# Shaping an antibody against the HMA domain of mercuric reductase

The target is the heavy-metal-associated (HMA) domain of mercuric reductase from Shewanella putrefaciens. The binder, an antibody Fv, faces a site made of helices and their neighbouring loops.

Target sequence: MILLSIEGMTCPSCVAHVKEALDAIEGVNKVEISYENARATITTNGGVSVTVLIGAIEALGYIAK

Starting design: VH: QVQLVQSGAEVKKPGASVKVSCKASGYTLTDYAMHWVRQAPGQGLEWMGYIYPKDGAIKYNEKFKGKATMTSDTSASTAYMELSSLRSDDTAVYYCARGIEDDHNILDYWGQGTTVTVSS VL: DIVMTQSPSTLSASVGDRVTITCKASQSVFKYLAWYQQKPGKAPKLLISDSNKLQSGVPSRFSGSGSGTEFTLTISSLQPDDFATYFCQQEFAILLTFGQGTKLEIK

Co-folded model of the target and the binder:
């Protein structure tokens, strides 16, 4: 289980875009996004690096940590 | 009814600055993102950035950082974009456009455009 | 950046024709694609959002389809009022990007 903070989500559709980007990554099983807490909780099969997850979020124009 | 009315055409010399206004009516300015999009003569549309007055979020296209400064005045229901250190290749029509409330990336209303001409 | 590529760049057609304009994205944007119409000297007008969601007041002869990386705008029976340039725009990434445009000329 990986926890990332996400800055820059200013609308409901921002959440949907992040979720779709992360769900599309091979090895990602479940994505939960908290708009209120600016956080993603990501369950993987263990073969997905944090760097890949951060990269996917940053490609949308947000800041992930 | 939603309407975005922009300031009039400007002719500038290289090195000058220009501030374009976009007055919003028919909605609450702070509830929606305001985008700026440019169109050089005979060219396509190029996104410059947005400001979201509700929380002060600003996002610039990296190409325009240092060139463009976006601000808003909620009491005047007006968004502004200032272009600095103008060059001839800044000649374009500049549009303001509103992002819809639940998806800032969809631009439902546009201003009429402001032509900025920079000639040496 | 997500690059949006339209084809064709220019399209000539007659009143009554069925017209199709294609937009390709350099990576999946899922369903998140908008279409705009721009007439000479005017601002763009939103026609379609979310790939196929027709905006209020837009004639039903306009339709959109596609998902992922490939999208189409279709005009089922071309009218004289449809002479314009059409742009796609991906709604997925915050760094909004537009296709280069397709100029629709009526023969």
């Amino acid at each position: 289980m990986i926890l990332l903070s996400i800055e820059g989500m200013t609308c409901p559709s921002c959440v949907a875009h992040v979720k779709e980007a992360l769900d599309a990554i091979e090895g990602v099983n479940k994505v939960e996004i908290s708009y209120e807490n600016a956080r993603a909780t990501i369950t993987t099969n263990g073969g997905v690096s944090v760097t890949v997850l951060i990269g996917a979020i940053e490609a949308l124009g947000y800041i992930a940590k | 009814q939603v309407q975005l009315v922009q300031s009039g055409a400007e002719v500038k010399k290289p090195g000058a600055s220009v501030k374009v206004s976009c007055k919003a009516s028919g909605y609450t300015l702070t509830d929606y993102a305001m985008h700026w999009v440019r169109q050089a003569p005979g060219q396509g549309l190029e996104w410059m950035g947005y400001i979201y007055p509700k929380d002060g979020a600003i996002k610039y296209n990296e190409k325009f950082k240092g060139k463009a400064t976006m601000t808003s005045d909620t009491s005047a229901s007006t968004a502004y974009m200032e272009l600095s250190s103008l060059r001839s290749d800044d000649t374009a029509v500049y549009y303001c456009a509103r992002g819809i409330e639940d998806d800032h990336n969809i631009l439902d209303y546009w201003g009429q455009g402001t032509t900025v001409t920079v000639s040496s | 950046d997500i690059v949006m590529t339209q084809s064709p760049s220019t399209l000539s057609a007659s009143v009554g024709d069925r017209v199709t304009i294609t937009c390709k994205a350099s990576q999946s944007v899922f369903k998140y694609l908008a279409w705009y119409q721009q007439k000479p000297g005017k601002a763009p007008k939103l026609l379609i959002s979310d790939s196929n969601k027709l905006q209020s007041g837009v004639p039903s002869r306009f339709s959109g389809s596609g998902s992922g990386t490939e999208f189409t705008l279709t005009i089922s029976s071309l009218q004289p009022d449809d002479f314009a340039t059409y742009f796609c725009q991906q709604e997925f990434a915050i760094l909004l990007t537009f296709g280069q445009g397709t100029k629709l000329e009526i023969k």

The site includes helical residues P12, S13, A16, H17, E20, A21, A24, A59 and L60, and loop residues T10, C11, G61 and Y62. Target residues have no prefix, while H: and L: mark the antibody's heavy and light chains, each numbered sequentially.

Nothing here is measured; every structure and outcome is a prediction. Each variant is made from the best design so far, the incumbent, and compared with it.

## L:Y32L

What happens when leucine replaces this CDR-L1 tyrosine?

Predicted affinity is far lower. The tyrosine lies against H17 and E20 and hydrogen-bonds to E20. The variant cannot be placed reliably, but leucine has neither ring nor hydroxyl, and losing them plausibly explains the drop.

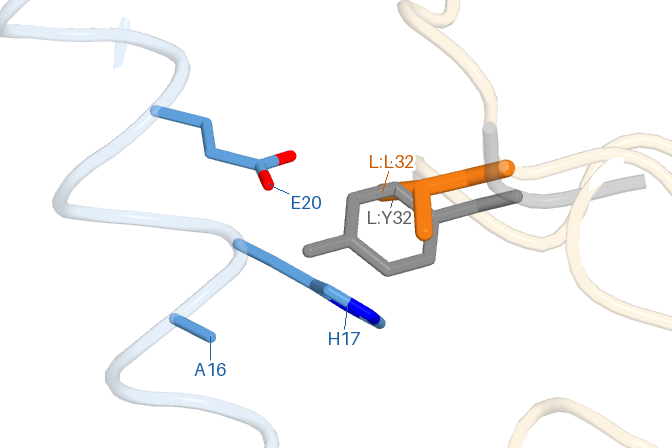
L:Y32L is shown with the old side chain gray, the new one orange, and target residues A16, H17 and E20 blue. Only one of the repeated predictions is pictured each time, with dashes for its possible hydrogen bonds; the description keeps to bonds found in a majority of the models.

## H:A57E

Does glutamate in place of this CDR-H2 alanine matter?

The change is predicted to be neutral and is not kept. Alanine only grazes T10, and glutamate only grazes G8 and T10, suggesting a position at the rim of the interface.

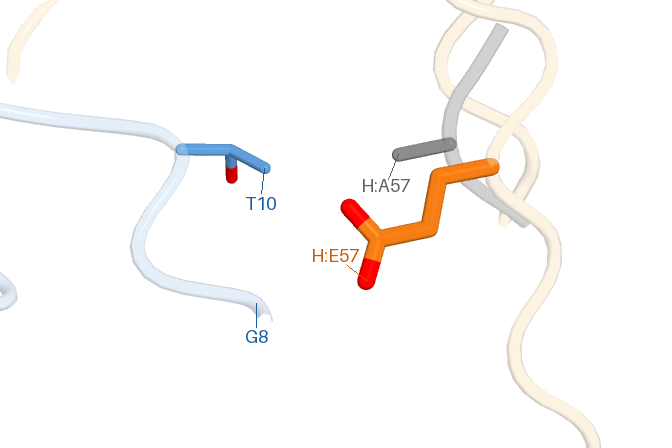
H:A57E appears beside target residues G8 and T10.

## L:L95Y

How does tyrosine compare with leucine at this CDR-L3 position?

The variant is predicted to bind more tightly and becomes the incumbent. Leucine makes no lasting contact with the target, whereas tyrosine rests against G61. Glycine has no side chain to cover its backbone, so it probably offers a good surface for a flat ring long enough to reach it.

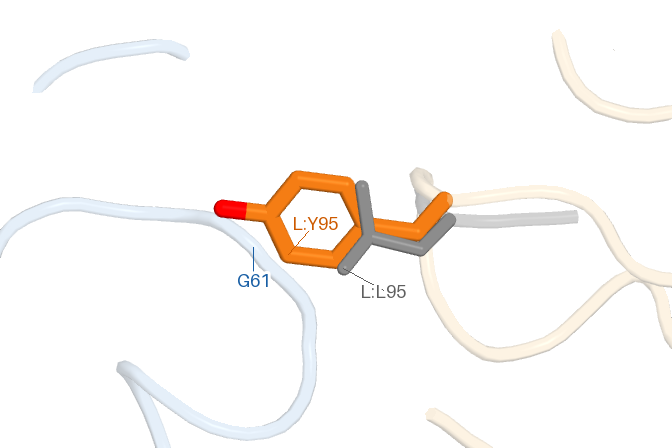
L:L95Y is drawn with target residue G61.

## H:H104Q/L:F92L

What comes of pairing glutamine in CDR-H3 with leucine in CDR-L3?

The pair scores above the incumbent, and both changes carry forward. H:Q104 keeps the histidine's hydrogen bond to T10 but not its packing against T10 and C11. L:L92 still lies against H17 and L60, without the phenylalanine's reach to A21. These reduced contacts do not explain the gain, and neither change can be credited alone.

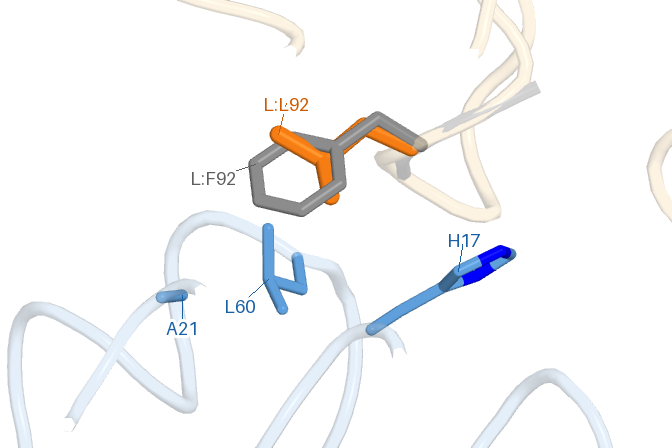
L:F92L is seen with target residues H17, A21 and L60.

## H:D103T

What follows when this CDR-H3 aspartate becomes threonine?

The variant is predicted to bind more weakly. Both residues sit against S13, but only aspartate hydrogen-bonds to H17. Threonine is shorter and uncharged, so it probably cannot engage the histidine as the carboxylate does.

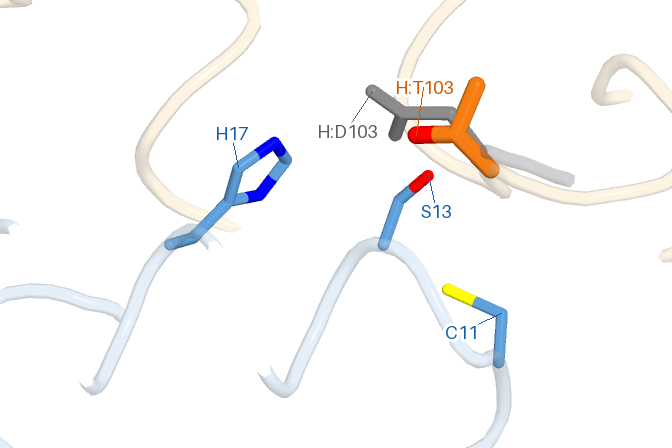
H:D103T is shown near target residues C11, S13 and H17.

## L:F30N/L:I94W

How does the design respond to asparagine in CDR-L1 and tryptophan in CDR-L3?

It scores far below the incumbent. Beforehand, L:F30 covers E20, A21 and A24, while L:I94 meets G61 and Y62 and forms a main-chain hydrogen bond with the backbone of L60. The variant has no dependable binding geometry. Lost nonpolar surface, added bulk or both could be responsible.

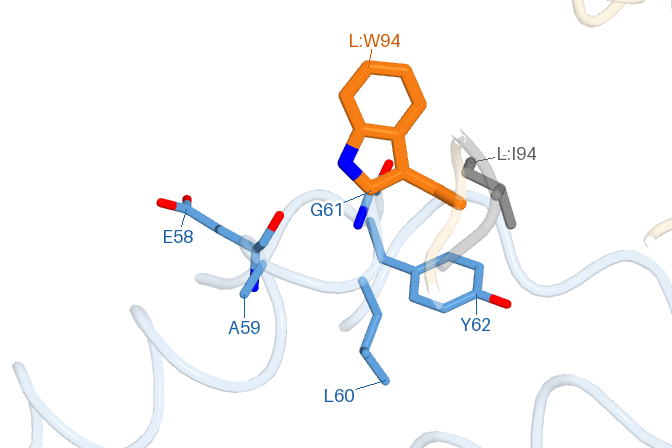
L:I94W is overlaid on the earlier design's pose, with target residues E58 through Y62.

## L:F30K

What does lysine do in place of this CDR-L1 phenylalanine?

The change is predicted to be strongly deleterious, and the variant's position on the target is uncertain. Lysine might seem a natural partner for E20, but the phenylalanine also covers A21 and A24. Their methyl groups probably suit a nonpolar ring better than a flexible, charged chain.

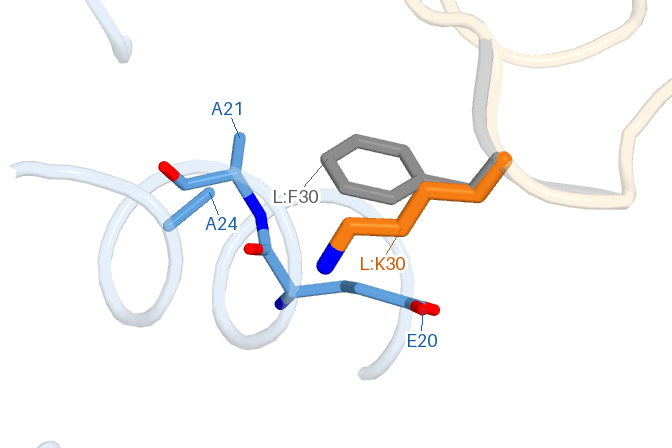
L:F30K is overlaid on the earlier design's pose beside target residues E20, A21 and A24.

## H:D102K/L:E91R

What if acidic residues in CDR-H3 and CDR-L3 turn basic together?

Predicted affinity is much lower. In the incumbent, H:D102 hydrogen-bonds to S13, including backbone to backbone, while L:E91 merely brushes H17. No trustworthy complex emerges for the variant. The longer, positive side chains may disturb the loops, though their separate effects are unknown.

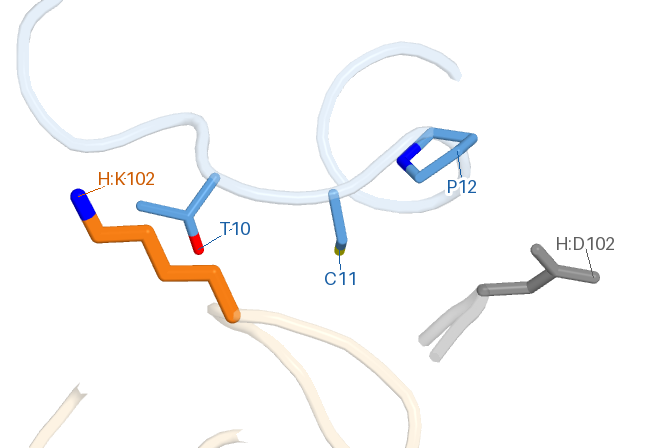
H:D102K is overlaid on the earlier design's pose near target residues T10, C11 and P12.

## H:A57E

How does this CDR-H2 glutamate fare in the present incumbent?

Again it is predicted to be neutral, and alanine stays. Alanine now has no consistent target contact, and glutamate only skims G8 and T10, apparently too lightly to matter.

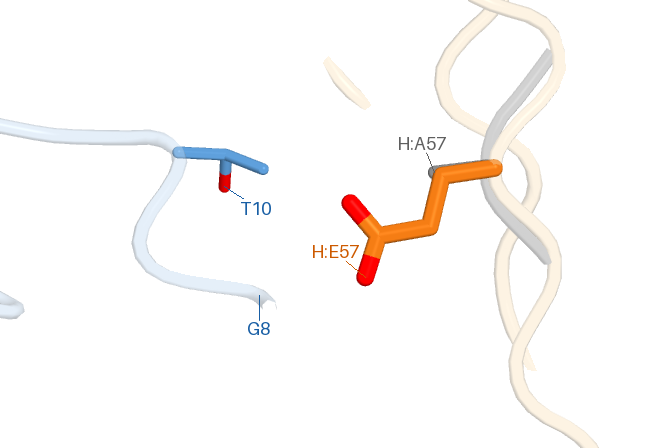
H:A57E is drawn with target residues G8 and T10.

## H:E101R

What is the effect of reversing this CDR-H3 charge?

Predicted affinity is about the same, so the incumbent stands. Glutamate and arginine alike make only glancing contact with C11 and P12, which may be why either charge is tolerated.

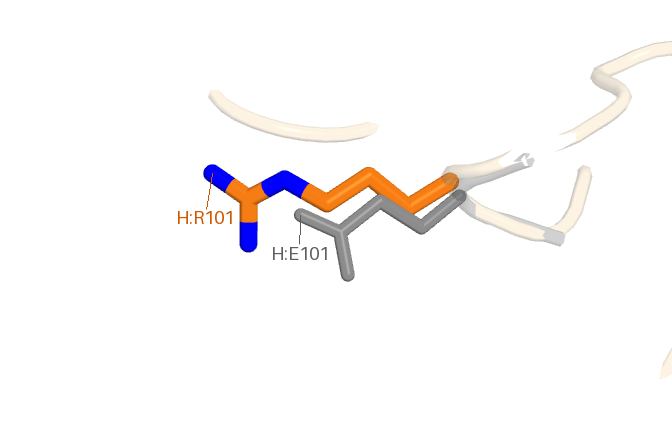
H:E101R is shown with no target residue close enough to draw.

## H:K59N/L:L92S

How do asparagine in CDR-H2 and serine in CDR-L3 perform together?

The variant is predicted to bind far more weakly. H:N59 loses the lysine's hydrogen bond to the G61 backbone. L:S92 has a backbone hydrogen bond with H17 but gives up leucine's packing against H17 and L60. Elsewhere, H:Q104 gains contact with C11, while H:D102 loses its backbone-to-backbone bond with S13. Either shortened side chain could contribute to the drop.

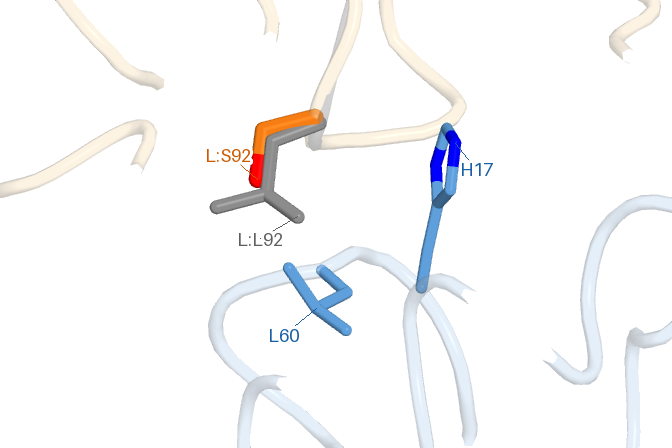
L:L92S appears with target residues H17 and L60.

## H:D55E/H:I100T

What results from glutamate in CDR-H2 together with threonine in CDR-H3?

The combination is predicted to be beneficial and becomes the incumbent. H:E55, a methylene longer than aspartate, settles against T10, where its predecessor had no stable contact. Neither H:I100 nor H:T100 steadily touches the target. Meanwhile, H:D102 gains a hydrogen bond to S13 and H:Q104 packs against C11. Longer reach, an adjusted CDR-H3 or both may help, but the changes are not tested apart.

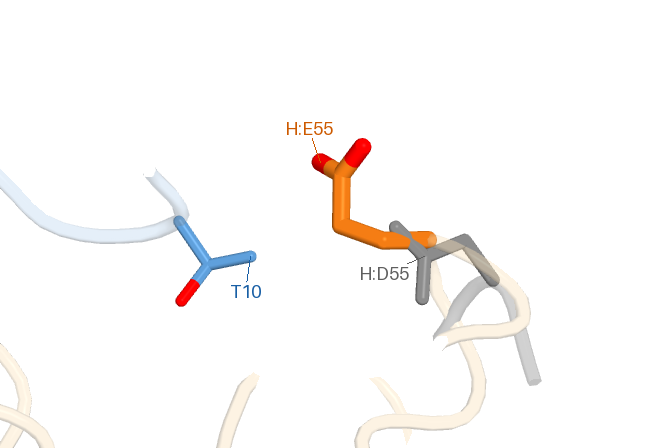
H:D55E is shown beside target residue T10.

## L:L92H

How does histidine compare with this CDR-L3 leucine?

It scores far below the incumbent. Histidine still lies against H17 and L60 and even adds a hydrogen bond to H17, but H:D102 loses one to S13. The new bond may not repay that loss and the cost of burying a polar ring beside L60.

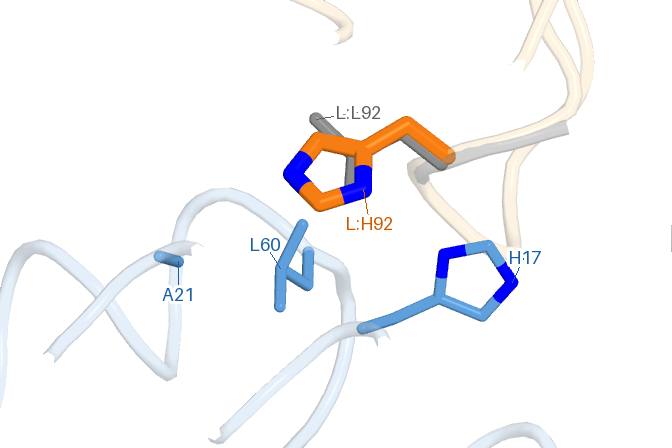
L:L92H is drawn with target residues H17, A21 and L60.

## L:L92D

What does aspartate do at the same position?

Predicted affinity is far lower. Aspartate hydrogen-bonds to H17 but abandons the packing against H17 and L60. Although H:D103 gains packing with H17, H:D102 loses hydrogen bonds to S13, including the one between backbones. Together with the histidine and serine variants, this suggests that nonpolar fit matters more here than a polar link to H17.

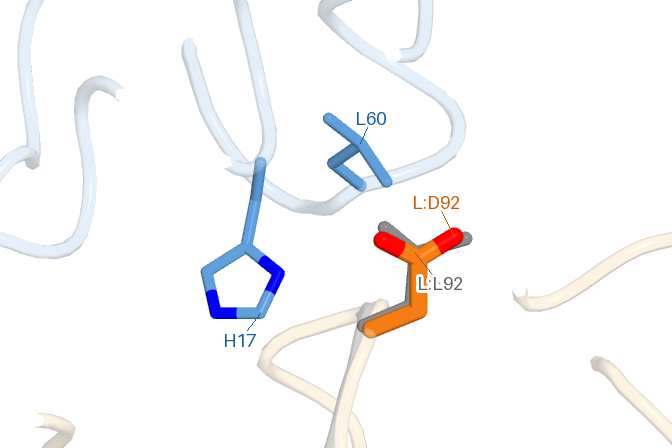
L:L92D is seen with target residues H17 and L60.

## H:D103E/L:L92F

What happens when a CDR-H3 acid lengthens and phenylalanine returns to CDR-L3?

The pair is predicted to be strongly deleterious. H:E103 stays against S13 but loses the hydrogen bond to H17. L:F92 keeps leucine's partners, adding A21 and a backbone hydrogen bond with H17. However, L:F30 loses its packing against A21, and H:D102 loses a hydrogen bond to S13. The two rings may compete for space, though the earlier H:D103T result suggests the broken H17 bond also contributes.

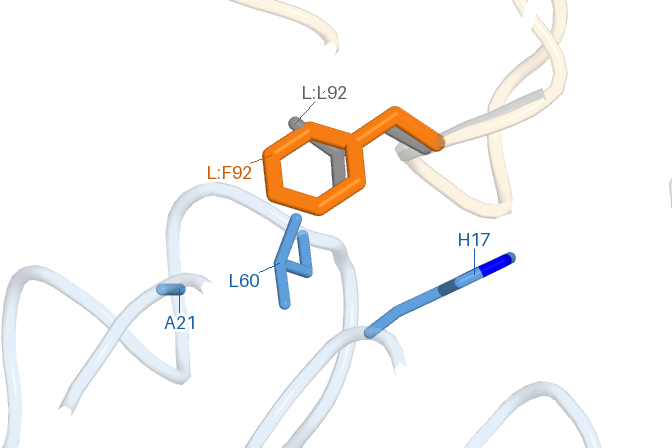
L:L92F appears beside target residues H17, A21 and L60.

## H:Y52H/L:A93Y

How does the design fare with histidine in CDR-H2 and tyrosine in CDR-L3?

It is predicted to bind more weakly. H:Y52 rests against T10, which the smaller histidine hardly reaches. L:Y93 keeps alanine's contact with L60 and extends to A59. The loss at T10 may outweigh that addition, or the new bulk may itself be unfavorable.

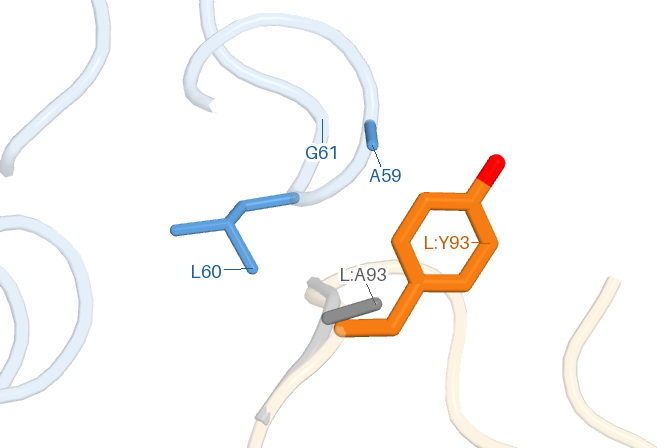
L:A93Y is shown with target residues A59, L60 and G61.

## L:I94Y

What if tyrosine takes the place of this CDR-L3 isoleucine?

The variant scores far below the incumbent. Local contacts do not explain this, since the backbone bond with L60 and the packing against G61 and Y62 persist. Farther away, H:Y50 gains a hydrogen bond to T10, H:E55 gains one to Y35, and H:A57 meets T10, while H:D102 loses hydrogen bonds to S13. The larger ring may shift the whole antibody, trading its hold on S13 for less useful contacts.

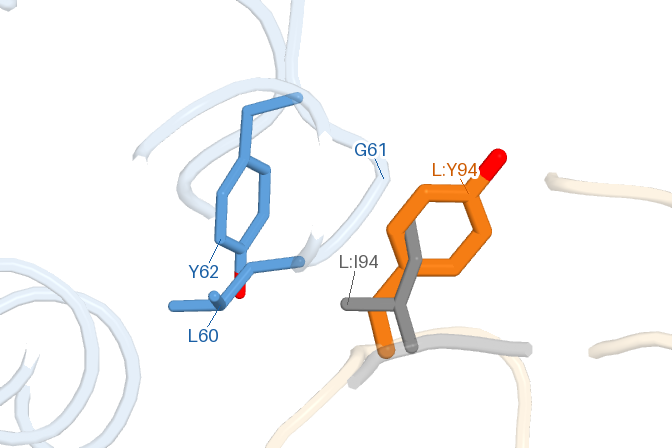
L:I94Y is drawn with target residues L60, G61 and Y62.

## The resulting design

The best design carries H:D55E/H:I100T/H:H104Q/L:F92L/L:L95Y. It is predicted to bind far more tightly than the start, and its interface is modelled with confidence.

Final sequence: VH: QVQLVQSGAEVKKPGASVKVSCKASGYTLTDYAMHWVRQAPGQGLEWMGYIYPKEGAIKYNEKFKGKATMTSDTSASTAYMELSSLRSDDTAVYYCARGTEDDQNILDYWGQGTTVTVSS VL: DIVMTQSPSTLSASVGDRVTITCKASQSVFKYLAWYQQKPGKAPKLLISDSNKLQSGVPSRFSGSGSGTEFTLTISSLQPDDFATYFCQQELAIYLTFGQGTKLEIK

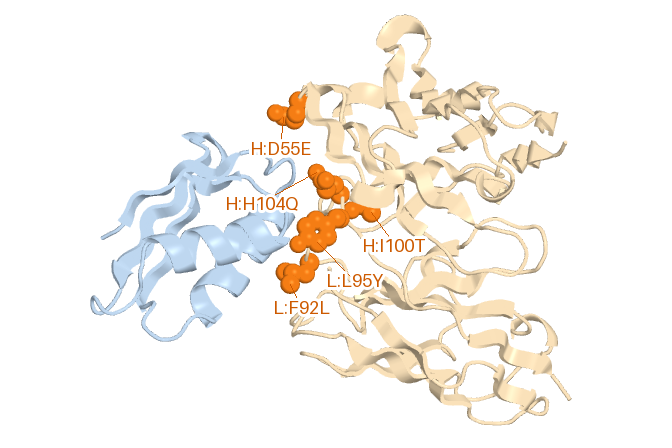
The whole final complex shows the target in pale blue, the binder in pale orange, and side chains that differ from the start as orange spheres.

## What this target wants from a binder

On the light chain, the predictions favor aromatic rings against the helix: L:F30 over E20, A21 and A24, and L:Y32 against H17 and E20, with a hydrogen bond to E20. Around L60 they favor modest nonpolar side chains, namely L:L92, L:A93 and L:I94, the last bonded to the L60 backbone. L:Y95 supplies a ring over G61 and, in the final model, a hydrogen bond to the A59 backbone.

On the heavy chain, they favor polar groups of suitable length: H:D102 bonded to S13, H:D103 to H17, H:Q104 to T10 and H:K59 to the G61 backbone, with H:Y52 and H:E55 packed against T10. Of these, only H:D103 is changed in isolation, so the other preferences are less certain. The peripheral H:A57 and H:E101 tolerate the changes tried without benefit.

The predictions argue against removing the rings of L:F30 or L:Y32, making L:L92 polar, or swapping L:I94 for a bulky aromatic. They also caution against new contacts that come at the expense of the bonds between H:D102 and S13, whose loss repeatedly accompanies much lower predicted affinity.